Side-chain requirements for a nanobody against an FLZ-type domain-containing protein

A binding site built from strands and loops poses a mixed chemical problem: a partner must cover nonpolar side chains while compensating the polar groups it removes from water. The site considered here belongs to an FLZ-type domain-containing protein from Bacillaceae. All structures and binding outcomes are computed, and none is measured experimentally.

Target sequence: MFVNQKIQKTPIYLVDKEKKESNGHFVQPLLLIEMSGIAGLYNPVSKYIGVVCTTRKELEQRLLSKNLHIKAIPEEQYRFCNSCSEFMQEGYYFETDDSTYCSRDCVDKKVGWKKYLHLYNSGLAFWTTWYNA

Starting nanobody: QVQLVESGGGLVQAGGSLRLSCAASGRTSSIDPYGWFRQAPGKEREFVAVVANKPGDTDYAHSVKGRFTISRDNAKNTVYLQMNSLKPEDTAVYYCAVLVLVRGSNFEMYWGQGTQVTVSS

Numbering is sequential along each chain and follows no antibody scheme. Residues belong to the nanobody unless assigned to the target. Each design derives from the baseline, the best sequence up to that point.

1. Pro33Phe, Gly104Ala and Phe107Tyr alter CDR1 and CDR3. Pro33 touches target Ile49, Gly104 forms a backbone hydrogen bond with target Cys84, and Phe107 lies against target Ile33, Tyr42 and Ile49. With these replacements, binding is predicted to be severely compromised, and the baseline stands. No reliable complex emerges, so the cause is unresolved, although each replacement adds bulk at an existing contact.

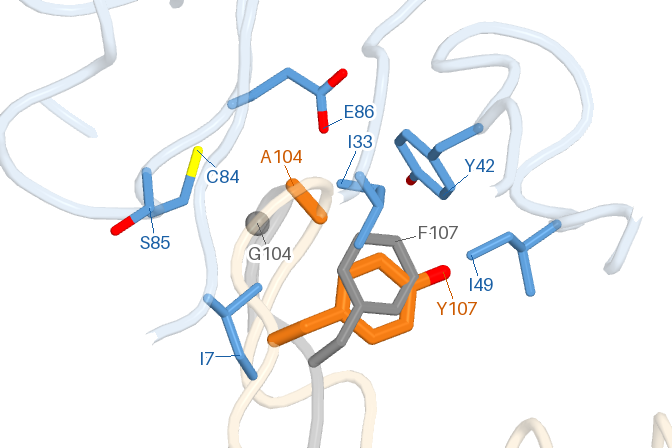
Phe107Tyr and Gly104Ala near target Ile33, Tyr42, Ile49 and Cys84, with old side chains gray, new ones orange and target residues blue. Only one of the repeated predictions is pictured each time, with dashes for its possible hydrogen bonds; the discussion ignores those that don't recur across predictions.

2. Ser105Val and Asn106Tyr replace CDR3 residues that both hydrogen-bond to target Lys9, with Ser105 also bonding to target Glu86 and Phe87. Predicted affinity shows a steep decline from the baseline, and both are discarded. The nanobody's placement is uncertain; lost polar contacts are a plausible cause.

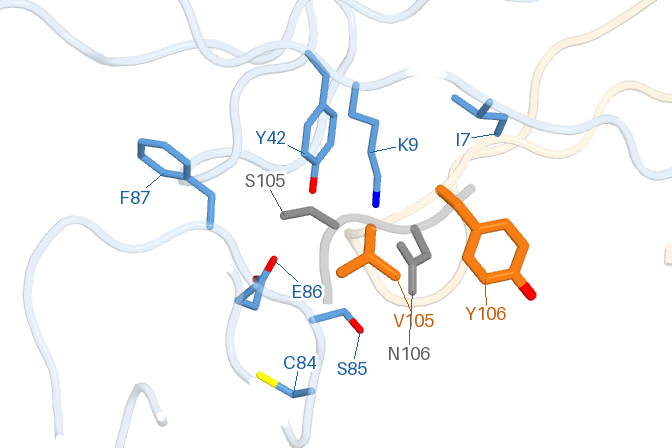
Ser105Val and Asn106Tyr near target Lys9, Glu86 and Phe87.

3. Ala52Leu and Asp59Ala lie in CDR2, where Ala52 grazes target Ile49 and Asp59 forms a salt bridge with target Arg62. With both acquired, the complex is expected to be more stable, and it becomes the baseline. Leu52 covers target Ile49, Val51 and Val52, Ala59 brushes target Val52, and Asp57 takes over the salt bridge. Better burial of this nonpolar strand may outweigh contacts lost by Pro33, Lys54 and Leu99, though neither replacement is isolated.

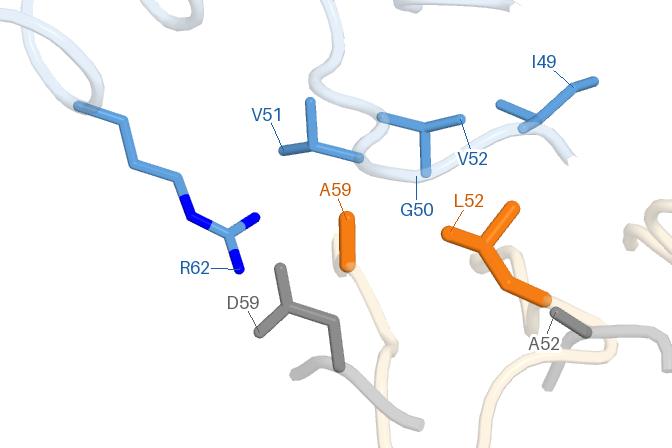
Ala52Leu and Asp59Ala near target Ile49, Val51, Val52 and Arg62.

4. Arg103Gln and Gly104Ser alter CDR3. Arg103 touches target Cys84 and sits near the like charge of target Lys109, while the Gly104 backbone bonds to target Lys9 and Cys84. In this variant the modelled hold on the target is weaker, and the baseline is retained. No dependable structure is available, but any relief of repulsion appears insufficient.

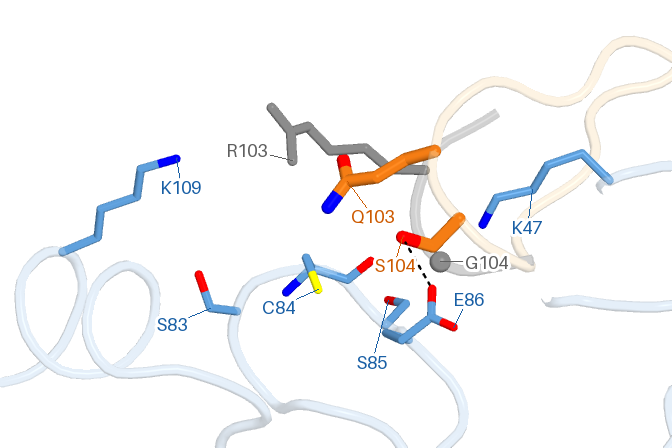
Gly104Ser and Arg103Gln near target Ser83, Cys84 and Lys109.

5. Asp32Ser changes a CDR1 residue that skims target Tyr48 and Ile49, and Leu99Gly removes a CDR3 side chain resting on target Met35. Computed affinity is greatly reduced, and neither is kept. The binding geometry is undetermined, though glycine may leave a cavity or loosen the loop.

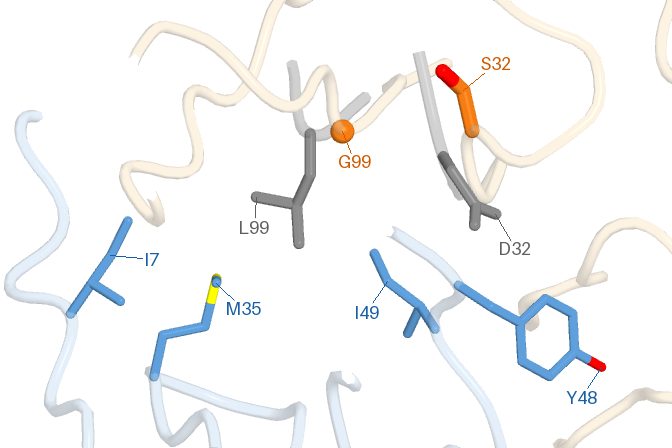
Leu99Gly and Asp32Ser near target Met35, Tyr48 and Ile49.

6. Leu101Tyr and Gly104Asn affect the CDR3 leucine against target Tyr42 and Lys47 and the glycine bonded to target Lys9 and Cys84. If both were made, binding would be expected to suffer badly, so the baseline remains. Crowding is conceivable, but no trustworthy complex is available to show it.

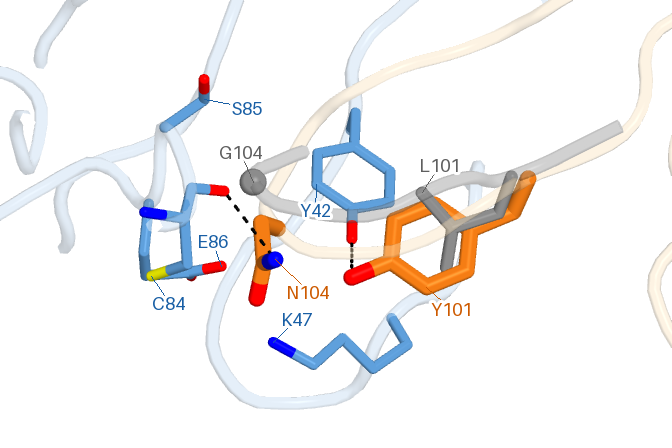
Gly104Asn and Leu101Tyr near target Tyr42, Lys47 and Cys84.

7. Asp32Asn, Arg103Lys and Ser105Trp come together. Asp32 lightly contacts target Tyr48 and Ile49, Arg103 meets target Cys84 near target Lys109, and Ser105 touches target Tyr42 and bonds to target Glu86. Predicted affinity improves over the baseline, and all three are carried forward. Trp105 lies among target Pro11, Pro29, Leu30, Leu31, Pro44, Phe80 and Phe87, and hydrogen-bonds to target Ser85 and Glu86. Lys103 bonds to the backbone of target Ser83, Asn32 has no persistent partner, and the Asp57 salt bridge is lost. Burial of the indole ring plausibly helps, but this design cannot apportion credit.

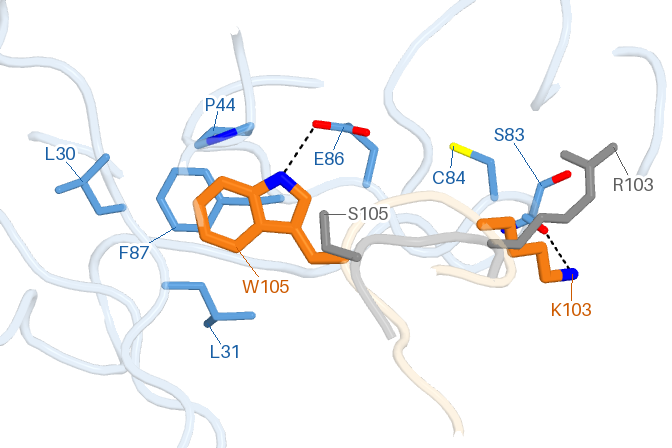
Ser105Trp and Arg103Lys near target Leu30, Leu31, Pro44, Ser83 and Phe87.

8. Ala59Asp, Leu99Tyr and Gly104Leu span CDR2 and CDR3. Ala59 rests on target Val52, Leu99 just reaches target Ile7, Ile33 and Ile49, and Gly104 bonds to target Cys84. With these replacements the complex is predicted to be far less stable, and they are dropped. No clear binding mode emerges to distinguish their effects.

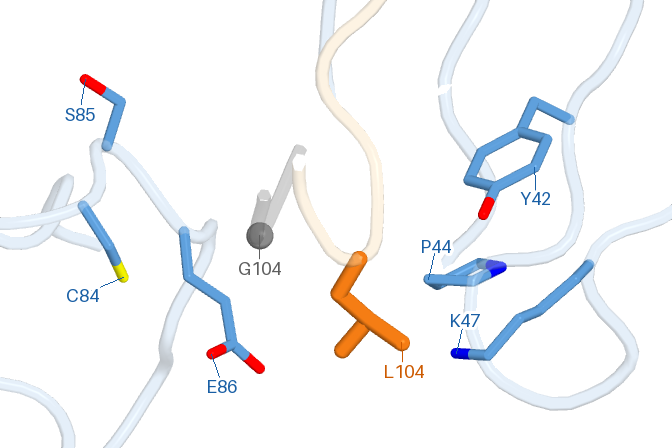
Gly104Leu near target Cys84, Ser85 and Glu86.

9. Gly104Leu, Trp105Gly and Phe107Pro replace the glycine paired with target Cys84, the tryptophan in the nonpolar pocket, and the ring against target Leu31, Ile33 and Tyr42. The variant's computed hold is much weaker, leaving the baseline unchanged. Its position is unreliable, but removing both aromatic rings and constraining the backbone could disrupt CDR3.

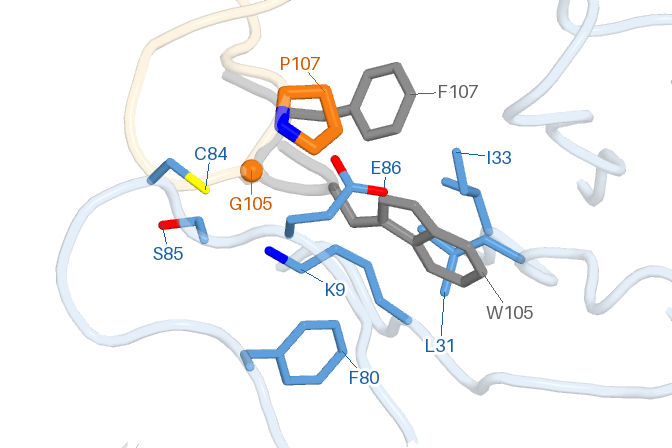
Trp105Gly and Phe107Pro, laid onto the earlier design's pose, near target Leu31, Ile33 and Phe80.

10. Ile31Leu and Ala59Pro alter a CDR1 contact with target Tyr48 and a CDR2 contact with target Val52, respectively. Modelled affinity is reduced, and the pair is set aside. Pro59 preserves its contact, whereas Leu31 has no lasting one, and Lys54 now meets target Tyr48. Either the altered branching at 31 or proline's rigidity could be responsible.

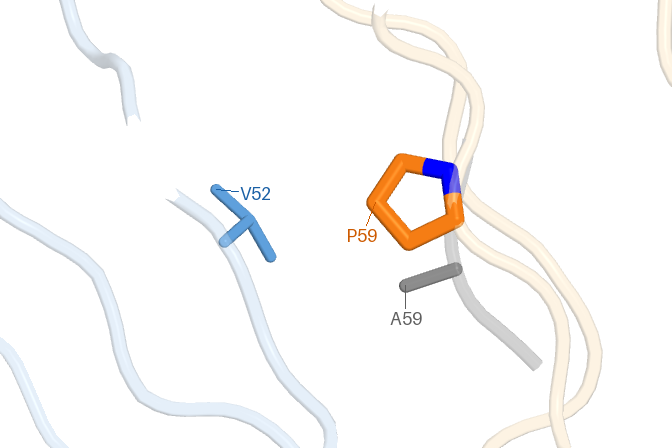
Ala59Pro beside target Val52.

11. Leu99Ile and Gly104Asn change the leucine at the fringe of target Ile7, Ile33 and Ile49 and the glycine paired with target Cys84. If they were made, predicted binding would be strongly compromised; the baseline stays. Ile99 remains marginal, while Asn104 touches target Glu86 and bonds to target Cys84 through its side chain instead of its backbone. Lys103 loses its bond to target Ser83, and Trp105 loses target Pro11 and Pro29, suggesting that the loop is displaced.

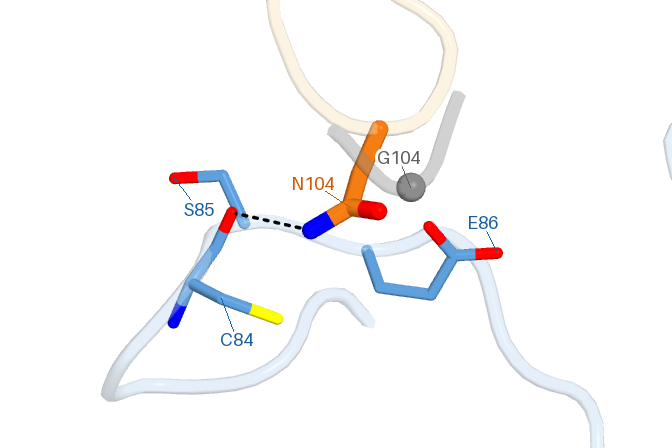
Gly104Asn near target Cys84, Ser85 and Glu86.

12. Lys54Arg changes a CDR2 residue with no consistent partner, and Asn106Asp changes one hydrogen-bonded to target Lys9. Computed affinity shows an improvement, and both enter the baseline. Asp106 forms a salt bridge with target Lys9 and a hydrogen bond with target Ser85, while Arg54 remains unengaged. Charge pairing is the likelier explanation, although the replacements are not separated.

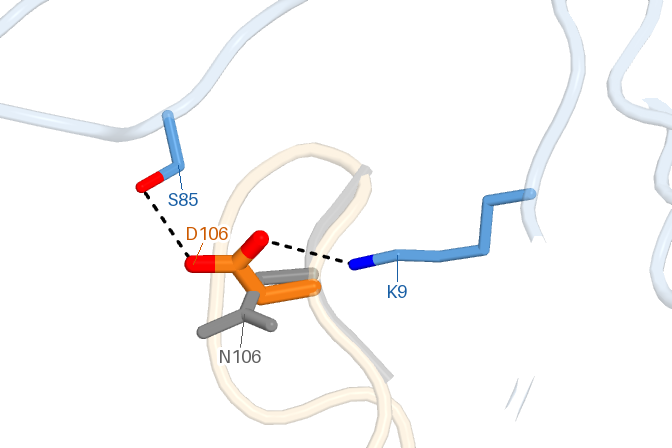
Asn106Asp near target Lys9 and Ser85.

13. Trp105Ser alone replaces the ring lying among target Pro29, Leu30, Leu31, Pro44, Phe80 and Phe87. With serine restored, the complex is expected to be much less stable, so tryptophan stays. Ser105 hydrogen-bonds to target Lys9, Ser85, Glu86 and Phe87 but gives up the nonpolar contacts. Polar bonds apparently cannot substitute for filling this pocket.

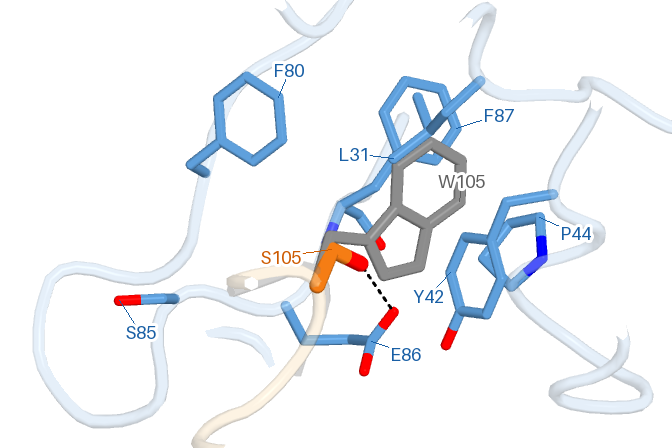
Trp105Ser near target Leu31, Pro44, Phe80 and Phe87.

14. Pro33Val replaces the CDR1 proline against target Ile49. In this variant the predicted hold is stronger, and valine is adopted. Val33 itself only grazes target Ile49, but Asn32 now bonds to the backbone of target Lys47 and Ile49 and takes over from Ile31 against target Tyr48. Removing proline's constraint probably lets its neighbour reach the strand.

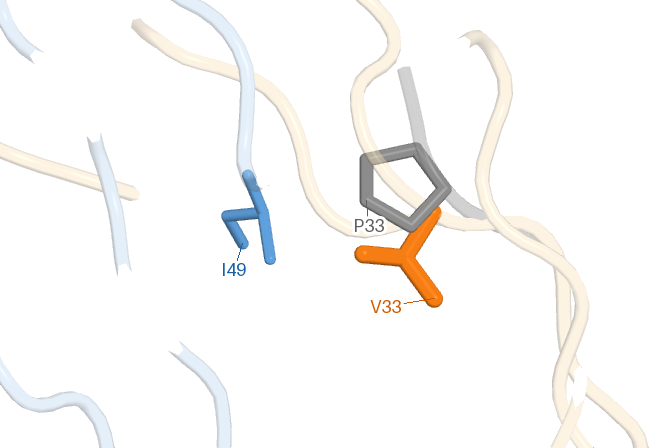
Pro33Val beside target Ile49.

15. Asn32Val and Leu101Ile alter that strand-bonded asparagine and the leucine against target Tyr42 and Lys47. Predicted affinity is sharply reduced, and neither is retained. Ile101 keeps the same partners, whereas Val32 touches only target Ile49; Trp105 also loses target Tyr42, and Phe107 target Ile49. Loss of the amide's hydrogen bonds is a likely cause, though Ile101 may contribute.

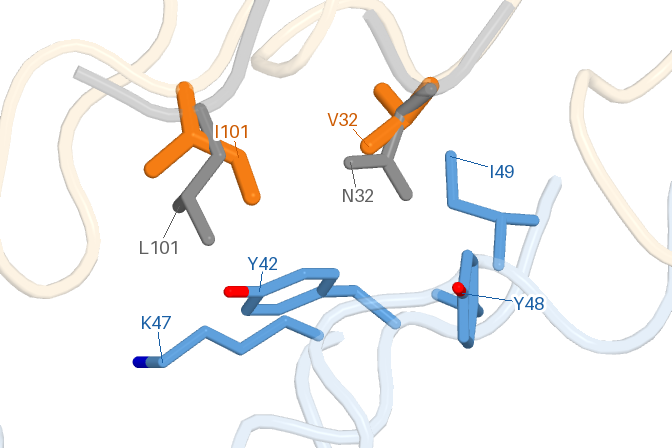
Asn32Val and Leu101Ile near target Tyr42, Lys47, Tyr48 and Ile49.

16. Leu52Trp enlarges the CDR2 side chain lying along target Ile49 to Val52. If it were made, binding would be expected to deteriorate greatly, so leucine remains. Trp52 contacts only target Val52, which Val50 no longer touches, and Asn32 loses target Lys47 and Tyr48. The indole seems too bulky to lie along the strand without disturbing its neighbours.

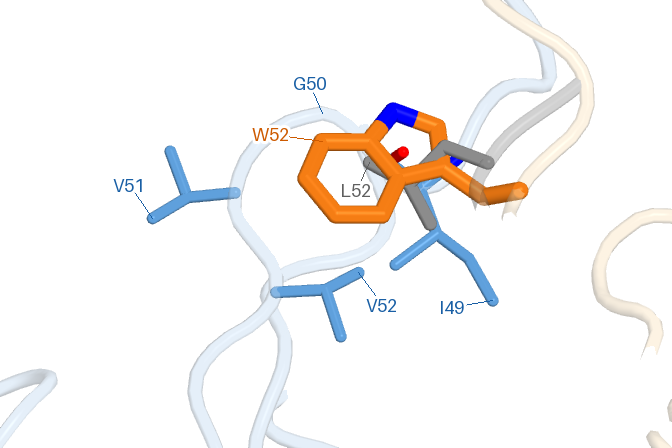
Leu52Trp near target Ile49, Gly50, Val51 and Val52.

The best sequence is design 14, which is predicted to bind far better than the starting nanobody. It carries Asp32Asn, Pro33Val, Ala52Leu, Lys54Arg, Asp59Ala, Arg103Lys, Ser105Trp and Asn106Asp, and its complex is modelled with confidence.

Final nanobody: QVQLVESGGGLVQAGGSLRLSCAASGRTSSINVYGWFRQAPGKEREFVAVVLNRPGDTAYAHSVKGRFTISRDNAKNTVYLQMNSLKPEDTAVYYCAVLVLVKGWDFEMYWGQGTQVTVSS

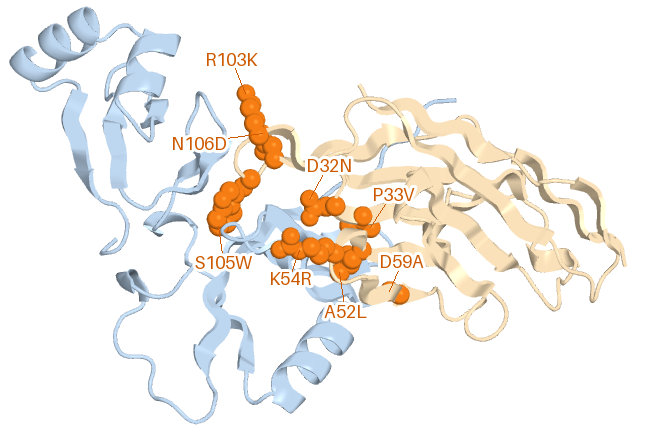
The final complex, with the target pale blue, the nanobody pale orange and side chains that differ from the start as orange spheres.

In CDR3, the predictions favor a large aromatic residue at 105, filling the pocket around target Leu31, Pro44, Phe80 and Phe87. With less direct support, they favor a carboxylate at 106 facing target Lys9, lysine at 103 reaching the backbone of target Ser83, and nonpolar Leu101 and Phe107 around target Tyr42. Along the target strand from Lys47 to Val52, they favor an amide at 32, valine over proline at 33, and a medium aliphatic side chain at 52, with Asp57 pairing with target Arg62 nearby.

The predictions disfavor a small residue at 105 and tryptophan at 52. They also caution against replacing Gly104, whose backbone pairs with target Cys84: every design that does so fares worse, although each carries other replacements too.